# Mutants of an antibody Fv modelled against a PH domain-containing protein

The target was a PH domain-containing protein from the Terrabacteria group.

Target sequence: MKNVTKDERENWIINIENTASTISSQLGSAVVDGVFQRYGAHSVENLNPSDLPDVFSELYAIEADLR

Starting Fv, numbered sequentially along each chain: VH: EVKLEESGGGLVQPGGSMKLSCAASGFTFSLHKMDWVRQSPEKGLEWVAEITRRLKGYATNYAESVKGRFTISRDDSRSVVYLQMNNLKPEDTGIYYCTGLLSIYWGQGTTLTVSS VL: DIVLTQSPASLAVSLGQRATISCRASESLLSDRYHYLNWFQQKAGQPPKFLIYAASIRGSGVPARFSGSGSGTDFSLIIHPVEEDDTAVYFCQQDVKVPYTFGGGTKLEIK

Structure prediction before any mutation:
Amino acid sequence: MKNVTKDERENWIINIENTASTISSQLGSAVVDGVFQRYGAHSVENLNPSDLPDVFSELYAIEADLR
Amino acid sequence: EVKLEESGGGLVQPGGSMKLSCAASGFTFSLHKMDWVRQSPEKGLEWVAEITRRLKGYATNYAESVKGRFTISRDDSRSVVYLQMNNLKPEDTGIYYCTGLLSIYWGQGTTLTVSS
Amino acid sequence: DIVLTQSPASLAVSLGQRATISCRASESLLSDRYHYLNWFQQKAGQPPKFLIYAASIRGSGVPARFSGSGSGTDFSLIIHPVEEDDTAVYFCQQDVKVPYTFGGGTKLEIK
């Protein structure tokens, strides 16, 4: 779980950025910022690689509710 | 680190009422839809109810089999979701699970038995 | 309502081999950029444990031997190599529209 490869990290970041962009455009950037801040980060680049799957799953659930 | 803990299950007679609770932690509760799902040997896994997040006005949806009898609600300040169940029937018997983040997280369940 | 049909109902797979479990939906599970199809594992006496969401994304802490594939209406859970600990019932579920529905389950036995 702790070891995320460089390629896996890049894929998670892309997924997070795409989902975060959709959430920000509809709900505002504060929602996304709040999720990052719970993981001690100011941006996706500041997230620990081991946290990326959990951050994405939370953003994925928020985006899905926009449907 | 996400935790969902259901409580409030037990034995109840047909026509009775019961209220389930689910305490949540480890995520930003007010941003997420919450659901109840039940499981029985005869019907398997069955979605029961959802309540949307604060920004969607706490809108609710119910499975047809429970409409008018069950009410889902939430208290964001306490991070708790509830299921009020009225006019209970034997077919409501099962294990009731609280779920979050589109069923990515499940509690351990609480058992409801509706029997004479 | 979206009907999810799992097959087979049960299977036995030798240790170290490949298990493939199918889930077919009565209509497309695609909405925007994701197929809203989840996979769960349930061992006797335990709550369901999340494995895969969005058809192919492994949950946190899920071993790499579990993978999901498929699109539209046809989806698969693949376990390779199977281990003794994988004895369980596996369910698919759709999150695309109310009422959210589950497959009937597939029982996997090792050996």

All structures were predicted, and the effect of each mutation was deduced from those models rather than measured.

## 1. VL Ile57Ser

Ile57, in CDR-L2, packed against target Trp12 and Phe56. The mutant underperformed the starting design, the initial reference, by a wide margin in silico. It could not be placed reliably on the target, probably because a small polar serine covers these aromatic rings poorly.

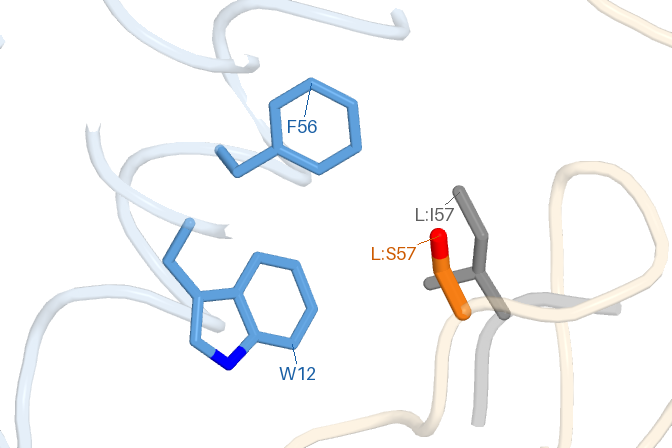
VL Ile57Ser beside target Trp12 and Phe56, with the old side chain gray, the new one orange and target residues blue. In every panel, a dashed line is a polar contact in that particular model; the text goes by what most predictions agree on, which may be fewer bonds.

## 2. VL Arg33Trp, Tyr53Lys and Ile57Phe

Arg33, in CDR-L1, contacted target Asn18, hydrogen-bonded to Thr22 and formed a salt bridge with Glu63. Framework Tyr53 lay against target Phe56, Ser57 and Tyr60, and Ile57 against Trp12 and Phe56. The modelled interaction became much weaker, with no dependable pose. Lost charge pairing or disrupted aromatic packing could each have contributed.

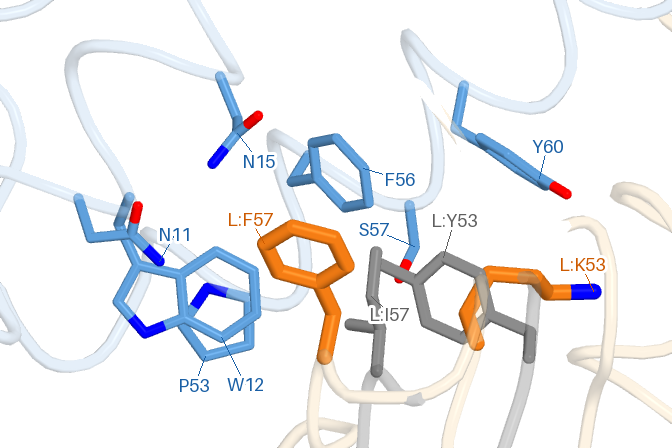
VL Tyr53Lys and Ile57Phe with target residues including Trp12, Phe56, Ser57 and Tyr60.

## 3. VH Tyr105Asn and VL Ser60His

Tyr105, in CDR-H3, grazed target Asp54 and Ser57, while Ser60, in CDR-L2, brushed Met1, Pro53 and Asp54. This mutant underperformed in silico, and its placement was uncertain. Such marginal contacts did not explain the loss.

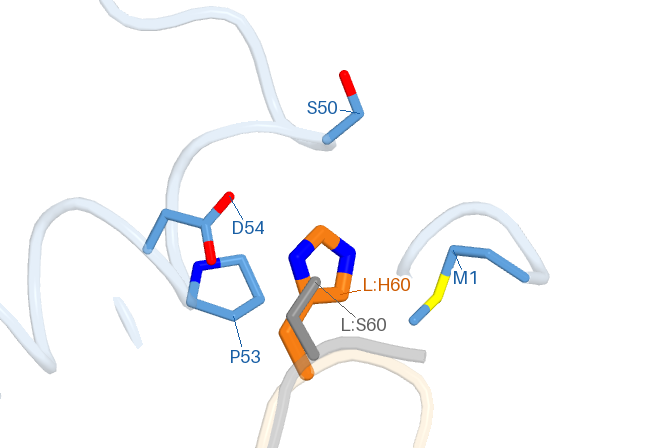
VL Ser60His with target Met1, Ser50, Pro53 and Asp54.

## 4. VH Arg53Pro and Ile104Met

Arg53, in CDR-H2, formed a salt bridge with target Asp65, and Ile104, in CDR-H3, only skimmed Ser57 and Tyr60. The modelled interaction grew stronger, and the mutant became the reference. Met104 packed against both target residues, whereas Pro53 scarcely reached Asp65 and VL Ile57 eased away from Trp12. Methionine's longer reach may have outweighed the lost salt bridge, although neither mutation was tested alone.

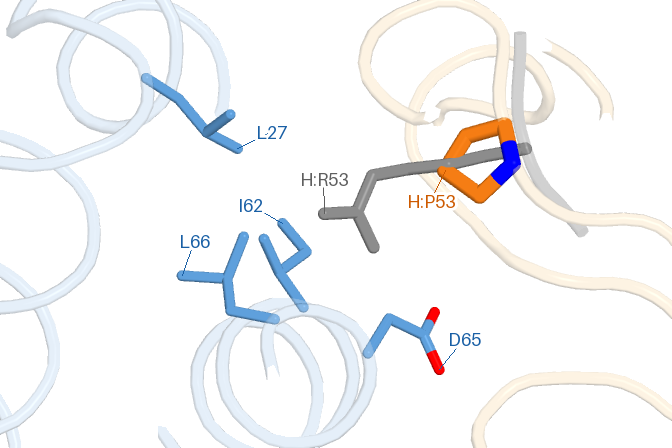
VH Arg53Pro with target Leu27, Ile62, Asp65 and Leu66.

## 5. VH Leu102Gln

Leu102, in CDR-H3, rested on target Tyr60, Ala61 and Ala64. The mutant matched the reference in silico and was set aside. Gln102 kept both alanine contacts and exchanged Tyr60 packing for a hydrogen bond to Asp65, apparently an even trade.

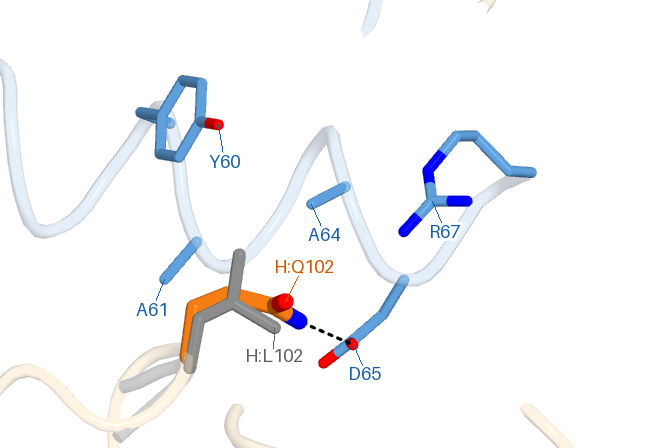
VH Leu102Gln with target Tyr60, Ala61, Ala64, Asp65 and Arg67.

## 6. VL Ser31Asp and Ile57Val

Ser31, in CDR-L1, lightly touched target Arg67, and Ile57 now lay only loosely against Trp12 and Phe56. The modelled interaction weakened. Asp31 formed a salt bridge with Arg67, but VL Asp32 came near the like-charged target Glu63, and Val57 retained only a glancing contact with Trp12. Repulsion or reduced hydrophobic cover may have outweighed the new bridge.

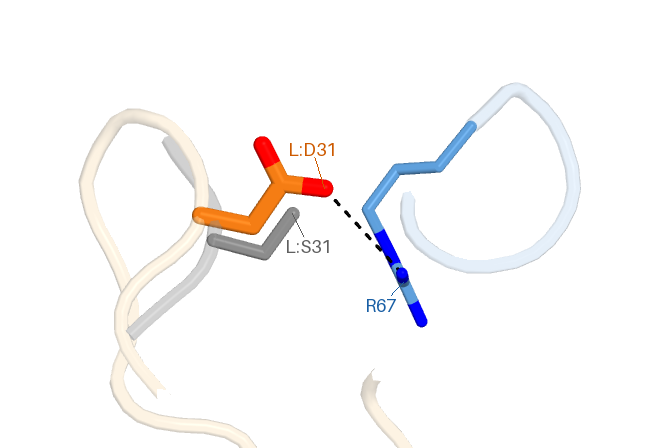
VL Ser31Asp with target Arg67.

## 7. VH Met104Asp and VL Tyr36Asn

Met104 packed on target Ser57 and Tyr60, and Tyr36, in CDR-L1, on Tyr60, Ala64 and Arg67. In silico, the mutant underperformed severely and yielded no credible pose. Putting short polar residues in place of two large neighbours of Tyr60 plausibly left its ring uncovered.

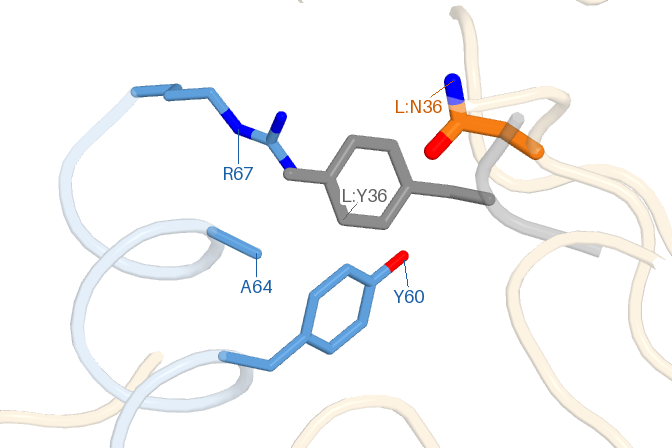
VL Tyr36Asn with target Tyr60, Ala64 and Arg67.

## 8. VH Lys33Gly and VL Arg58Leu

Lys33, in CDR-H1, packed on target Asp65 and hydrogen-bonded to it through the backbone; Arg58, in CDR-L2, had no persistent contact. The modelled interaction was essentially unchanged, and the reference stood. Gly33 preserved the backbone bond, which needs no side chain, and Leu58 remained unengaged. Small gains elsewhere, including VH Pro53 packing on Asp65, may have offset a lost hydrogen bond between VH His32 and target Glu58.

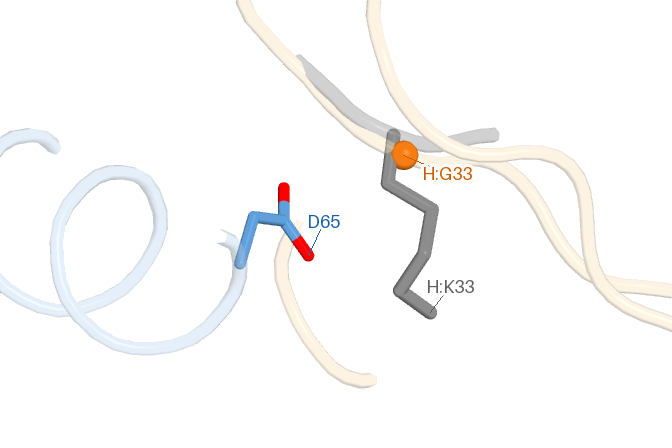
VH Lys33Gly with target Asp65.

## 9. VH Thr28Asp and VL Ser31Asp

Thr28, in CDR-H1, hydrogen-bonded to target Arg38, and Ser31 grazed Arg67. The mutant performed on a par with the reference in silico and was not retained. Asp31 again paired with Arg67, perhaps balancing the loss of the Thr28 and VH His32 hydrogen bonds and the approach of VL Asp32 to target Glu63. Asp28 hardly reached Arg38 or Glu58. The comparison cast suspicion on Val57 in mutant 6.

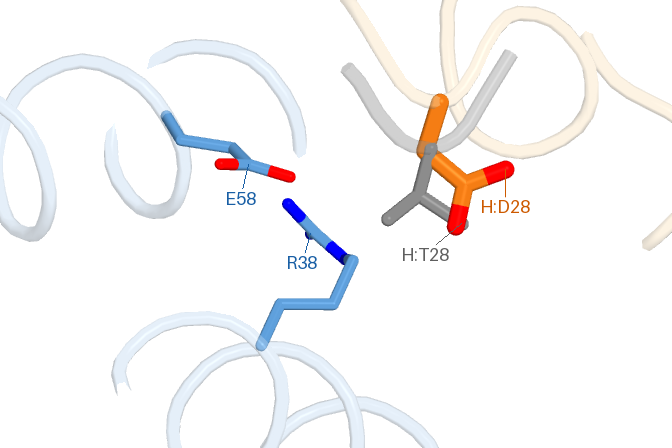
VH Thr28Asp with target Arg38 and Glu58.

## 10. VH Thr28Asp, VH Leu102Gln and VL Ser31Asp

In the reference, Thr28 bonded to target Arg38, Leu102 packed on Tyr60, Ala61 and Ala64, and Ser31 brushed Arg67. The combination outperformed the reference in silico and replaced it. Gln102 hydrogen-bonded to target Asp65 and Asp31 bridged to Arg67, while Asp28 made no lasting contact. VH Pro53 settled on Asp65 and VL Ile57 on Trp12, although the His32 bond was again lost and Asp32 again neared Glu63. Changes that were neutral in mutants 5 and 9 thus helped together, possibly by securing the target's C-terminal end from both chains.

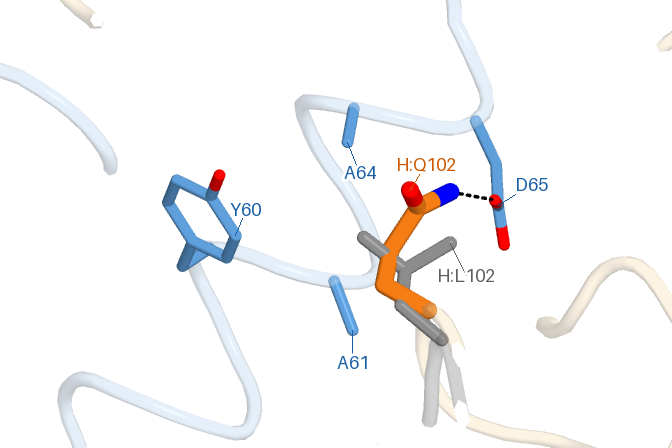
VH Leu102Gln with target Tyr60, Ala61, Ala64 and Asp65.

## 11. VH Leu55Ile and VL Arg58Pro

Leu55, in CDR-H2, packed on target Leu27, while Arg58 had no stable partner. The modelled interaction held steady, and neither mutation was kept. Isoleucine preserved the Leu27 contact, as expected of a similar aliphatic residue, and Pro58 did not engage the target.

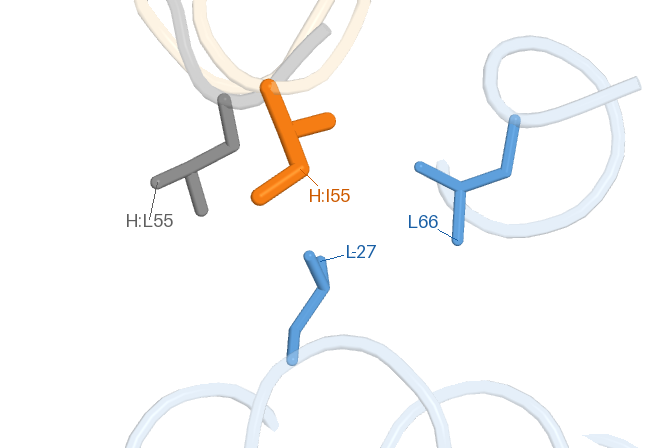
VH Leu55Ile with target Leu27 and Leu66.

## 12. VH Leu31Ala, VH Gln102Lys and VL Tyr34Asn

Leu31, in CDR-H1, packed on target Val31, and Gln102 contacted Ala61, Ala64 and Asp65. Tyr34, in CDR-L1, hydrogen-bonded to target Thr19 and lay against Phe56 and Tyr60. The modelled interaction weakened sharply. Lys102 formed a salt bridge with Asp65, but Ala31 barely reached Val31 and Ile62, and Asn34 kept only Tyr60. Contacts to target Trp12 and Thr22 also disappeared. The accumulated loss of packing probably exceeded any benefit from the charge pair.

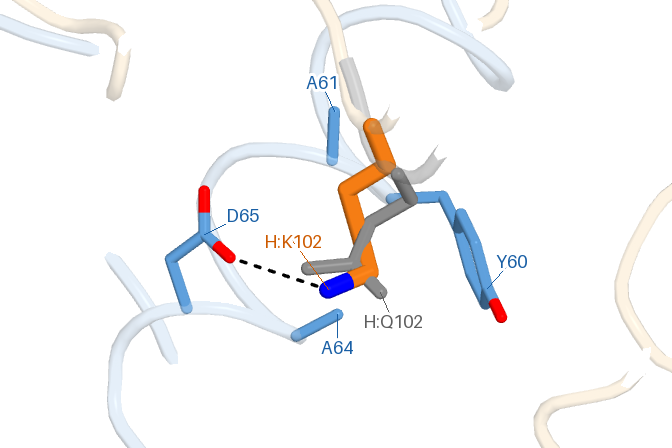
VH Gln102Lys with target Tyr60, Ala61, Ala64 and Asp65.

## 13. VL Val96Tyr

Val96, in CDR-L3, made a backbone hydrogen bond to target Arg67. The mutant was level with the reference in silico and was not adopted. Tyr96 kept the bond, suggesting that the side chain mattered little. Elsewhere, VL Asp32 moved away from target Glu63, and VL Arg33 lost its bond to Thr22.

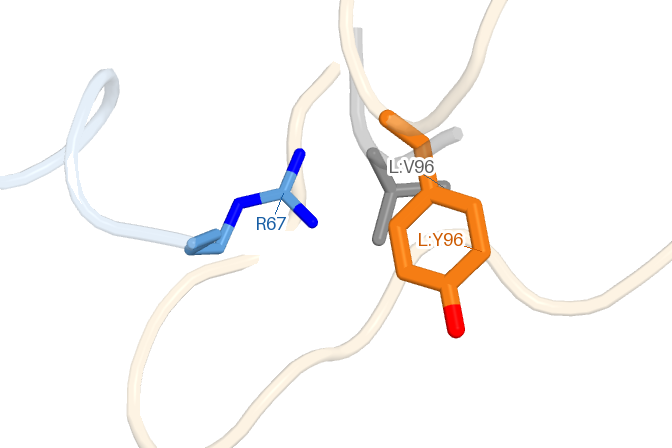
VL Val96Tyr with target Arg67.

## 14. VH Leu55Ala and VL Tyr34Asp

Leu55 contacted target Leu27, and Tyr34 engaged Thr19, Phe56 and Tyr60. No clear change appeared in the modelled interaction, so the reference remained. Yet Ala55 only skimmed Leu27 and Leu66, Asp34 made no steady contact, and the VH Met104 packing on Tyr60 and VL Arg33 bond to Thr22 were lost. Apart from relief of the repulsion between VL Asp32 and target Glu63, the contacts did not explain this tolerance. Losing Tyr34 was therefore unlikely to account for mutant 12 by itself.

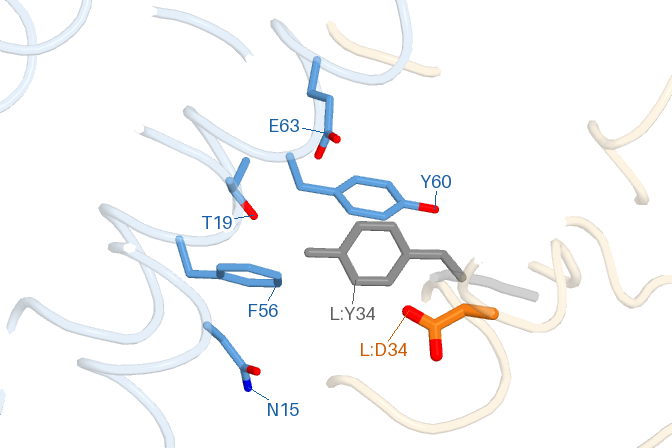
VL Tyr34Asp with target Asn15, Thr19, Phe56, Tyr60 and Glu63.

## 15. VH Leu55Val and VL Asp31Gln

Leu55 packed on target Leu27, and Asp31 formed a salt bridge with Arg67. The mutant outperformed the reference in silico and took its place. Val55 maintained the Leu27 contact, Gln31 both hydrogen-bonded to and packed on Arg67, and VL Asp32 no longer sat near Glu63. A neutral amide may have held the arginine while making the loop less negative beside an acidic surface, though a contribution from valine could not be excluded.

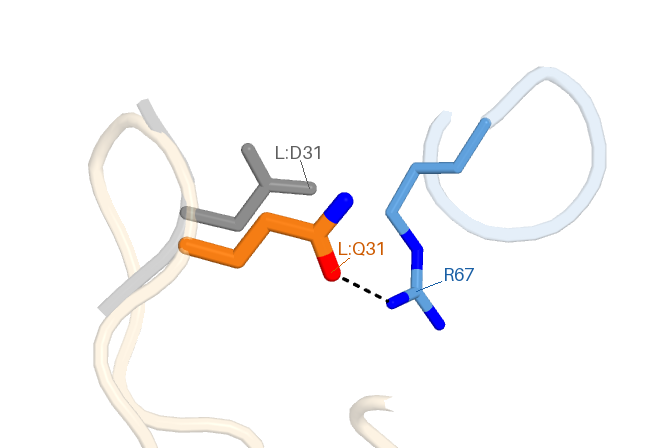
VL Asp31Gln with target Arg67.

## 16. VL Gly59Phe

Gly59, in CDR-L2, had no consistent contact with the target. With this mutation the modelled interaction became stronger, and it was carried forward. Phe59 packed on target Ser57, probably extending the buried surface where glycine had offered no side chain.

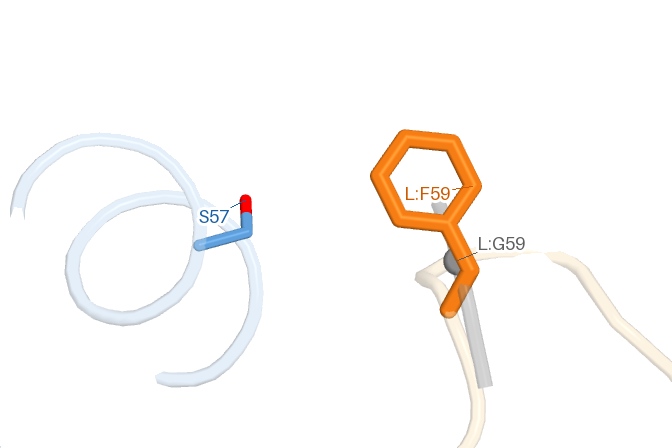
VL Gly59Phe with target Ser57.

## Final design and target preferences

Mutant 16 was the best overall and far outperformed the starting design in silico, with a confidently predicted interface. It carried VH Thr28Asp, Arg53Pro, Leu55Val, Leu102Gln and Ile104Met, together with VL Ser31Gln and Gly59Phe.

Final sequence: VH: EVKLEESGGGLVQPGGSMKLSCAASGFDFSLHKMDWVRQSPEKGLEWVAEITPRVKGYATNYAESVKGRFTISRDDSRSVVYLQMNNLKPEDTGIYYCTGLQSMYWGQGTTLTVSS VL: DIVLTQSPASLAVSLGQRATISCRASESLLQDRYHYLNWFQQKAGQPPKFLIYAASIRFSGVPARFSGSGSGTDFSLIIHPVEEDDTAVYFCQQDVKVPYTFGGGTKLEIK

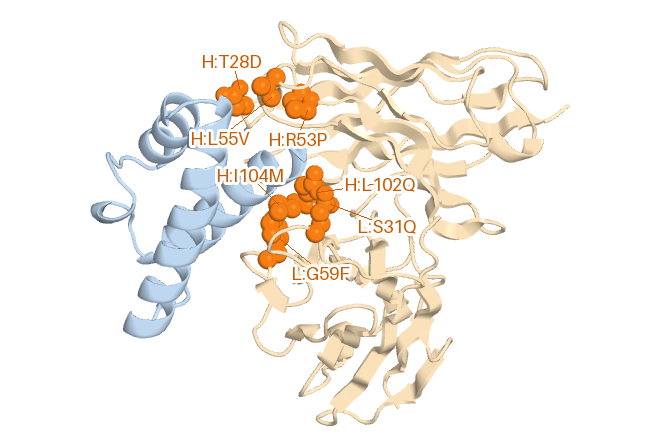
The final complex, with the target pale blue, the Fv pale orange and side chains that differ from the start as orange spheres.

The predictions favored hydrophobic cover of the target's helical face at Trp12, Phe56, Ser57 and Tyr60. This came from isoleucine at VL 57, aromatic rings at VL 36, 53 and 59, and methionine at VH 104. Aliphatic residues at VH 31 and 55 met target Val31 and Leu27, with latitude in size at 55.

Toward the target's C-terminus, the models favored glutamine at VH 102 and VL 31 for hydrogen bonding to Asp65 and Arg67, alongside backbone bonds from VH 33 and VL 95 and 96. VL Arg33 supplied a countercharge for target Glu63. VH 33 and VL 34, 58 and 96 tolerated substitution.

The predictions disfavored a small polar residue at VL 57 and the removal of several packing side chains at once. They also hinted against excess negative charge near target Glu63, and a new salt bridge did not by itself ensure a stronger modelled interaction.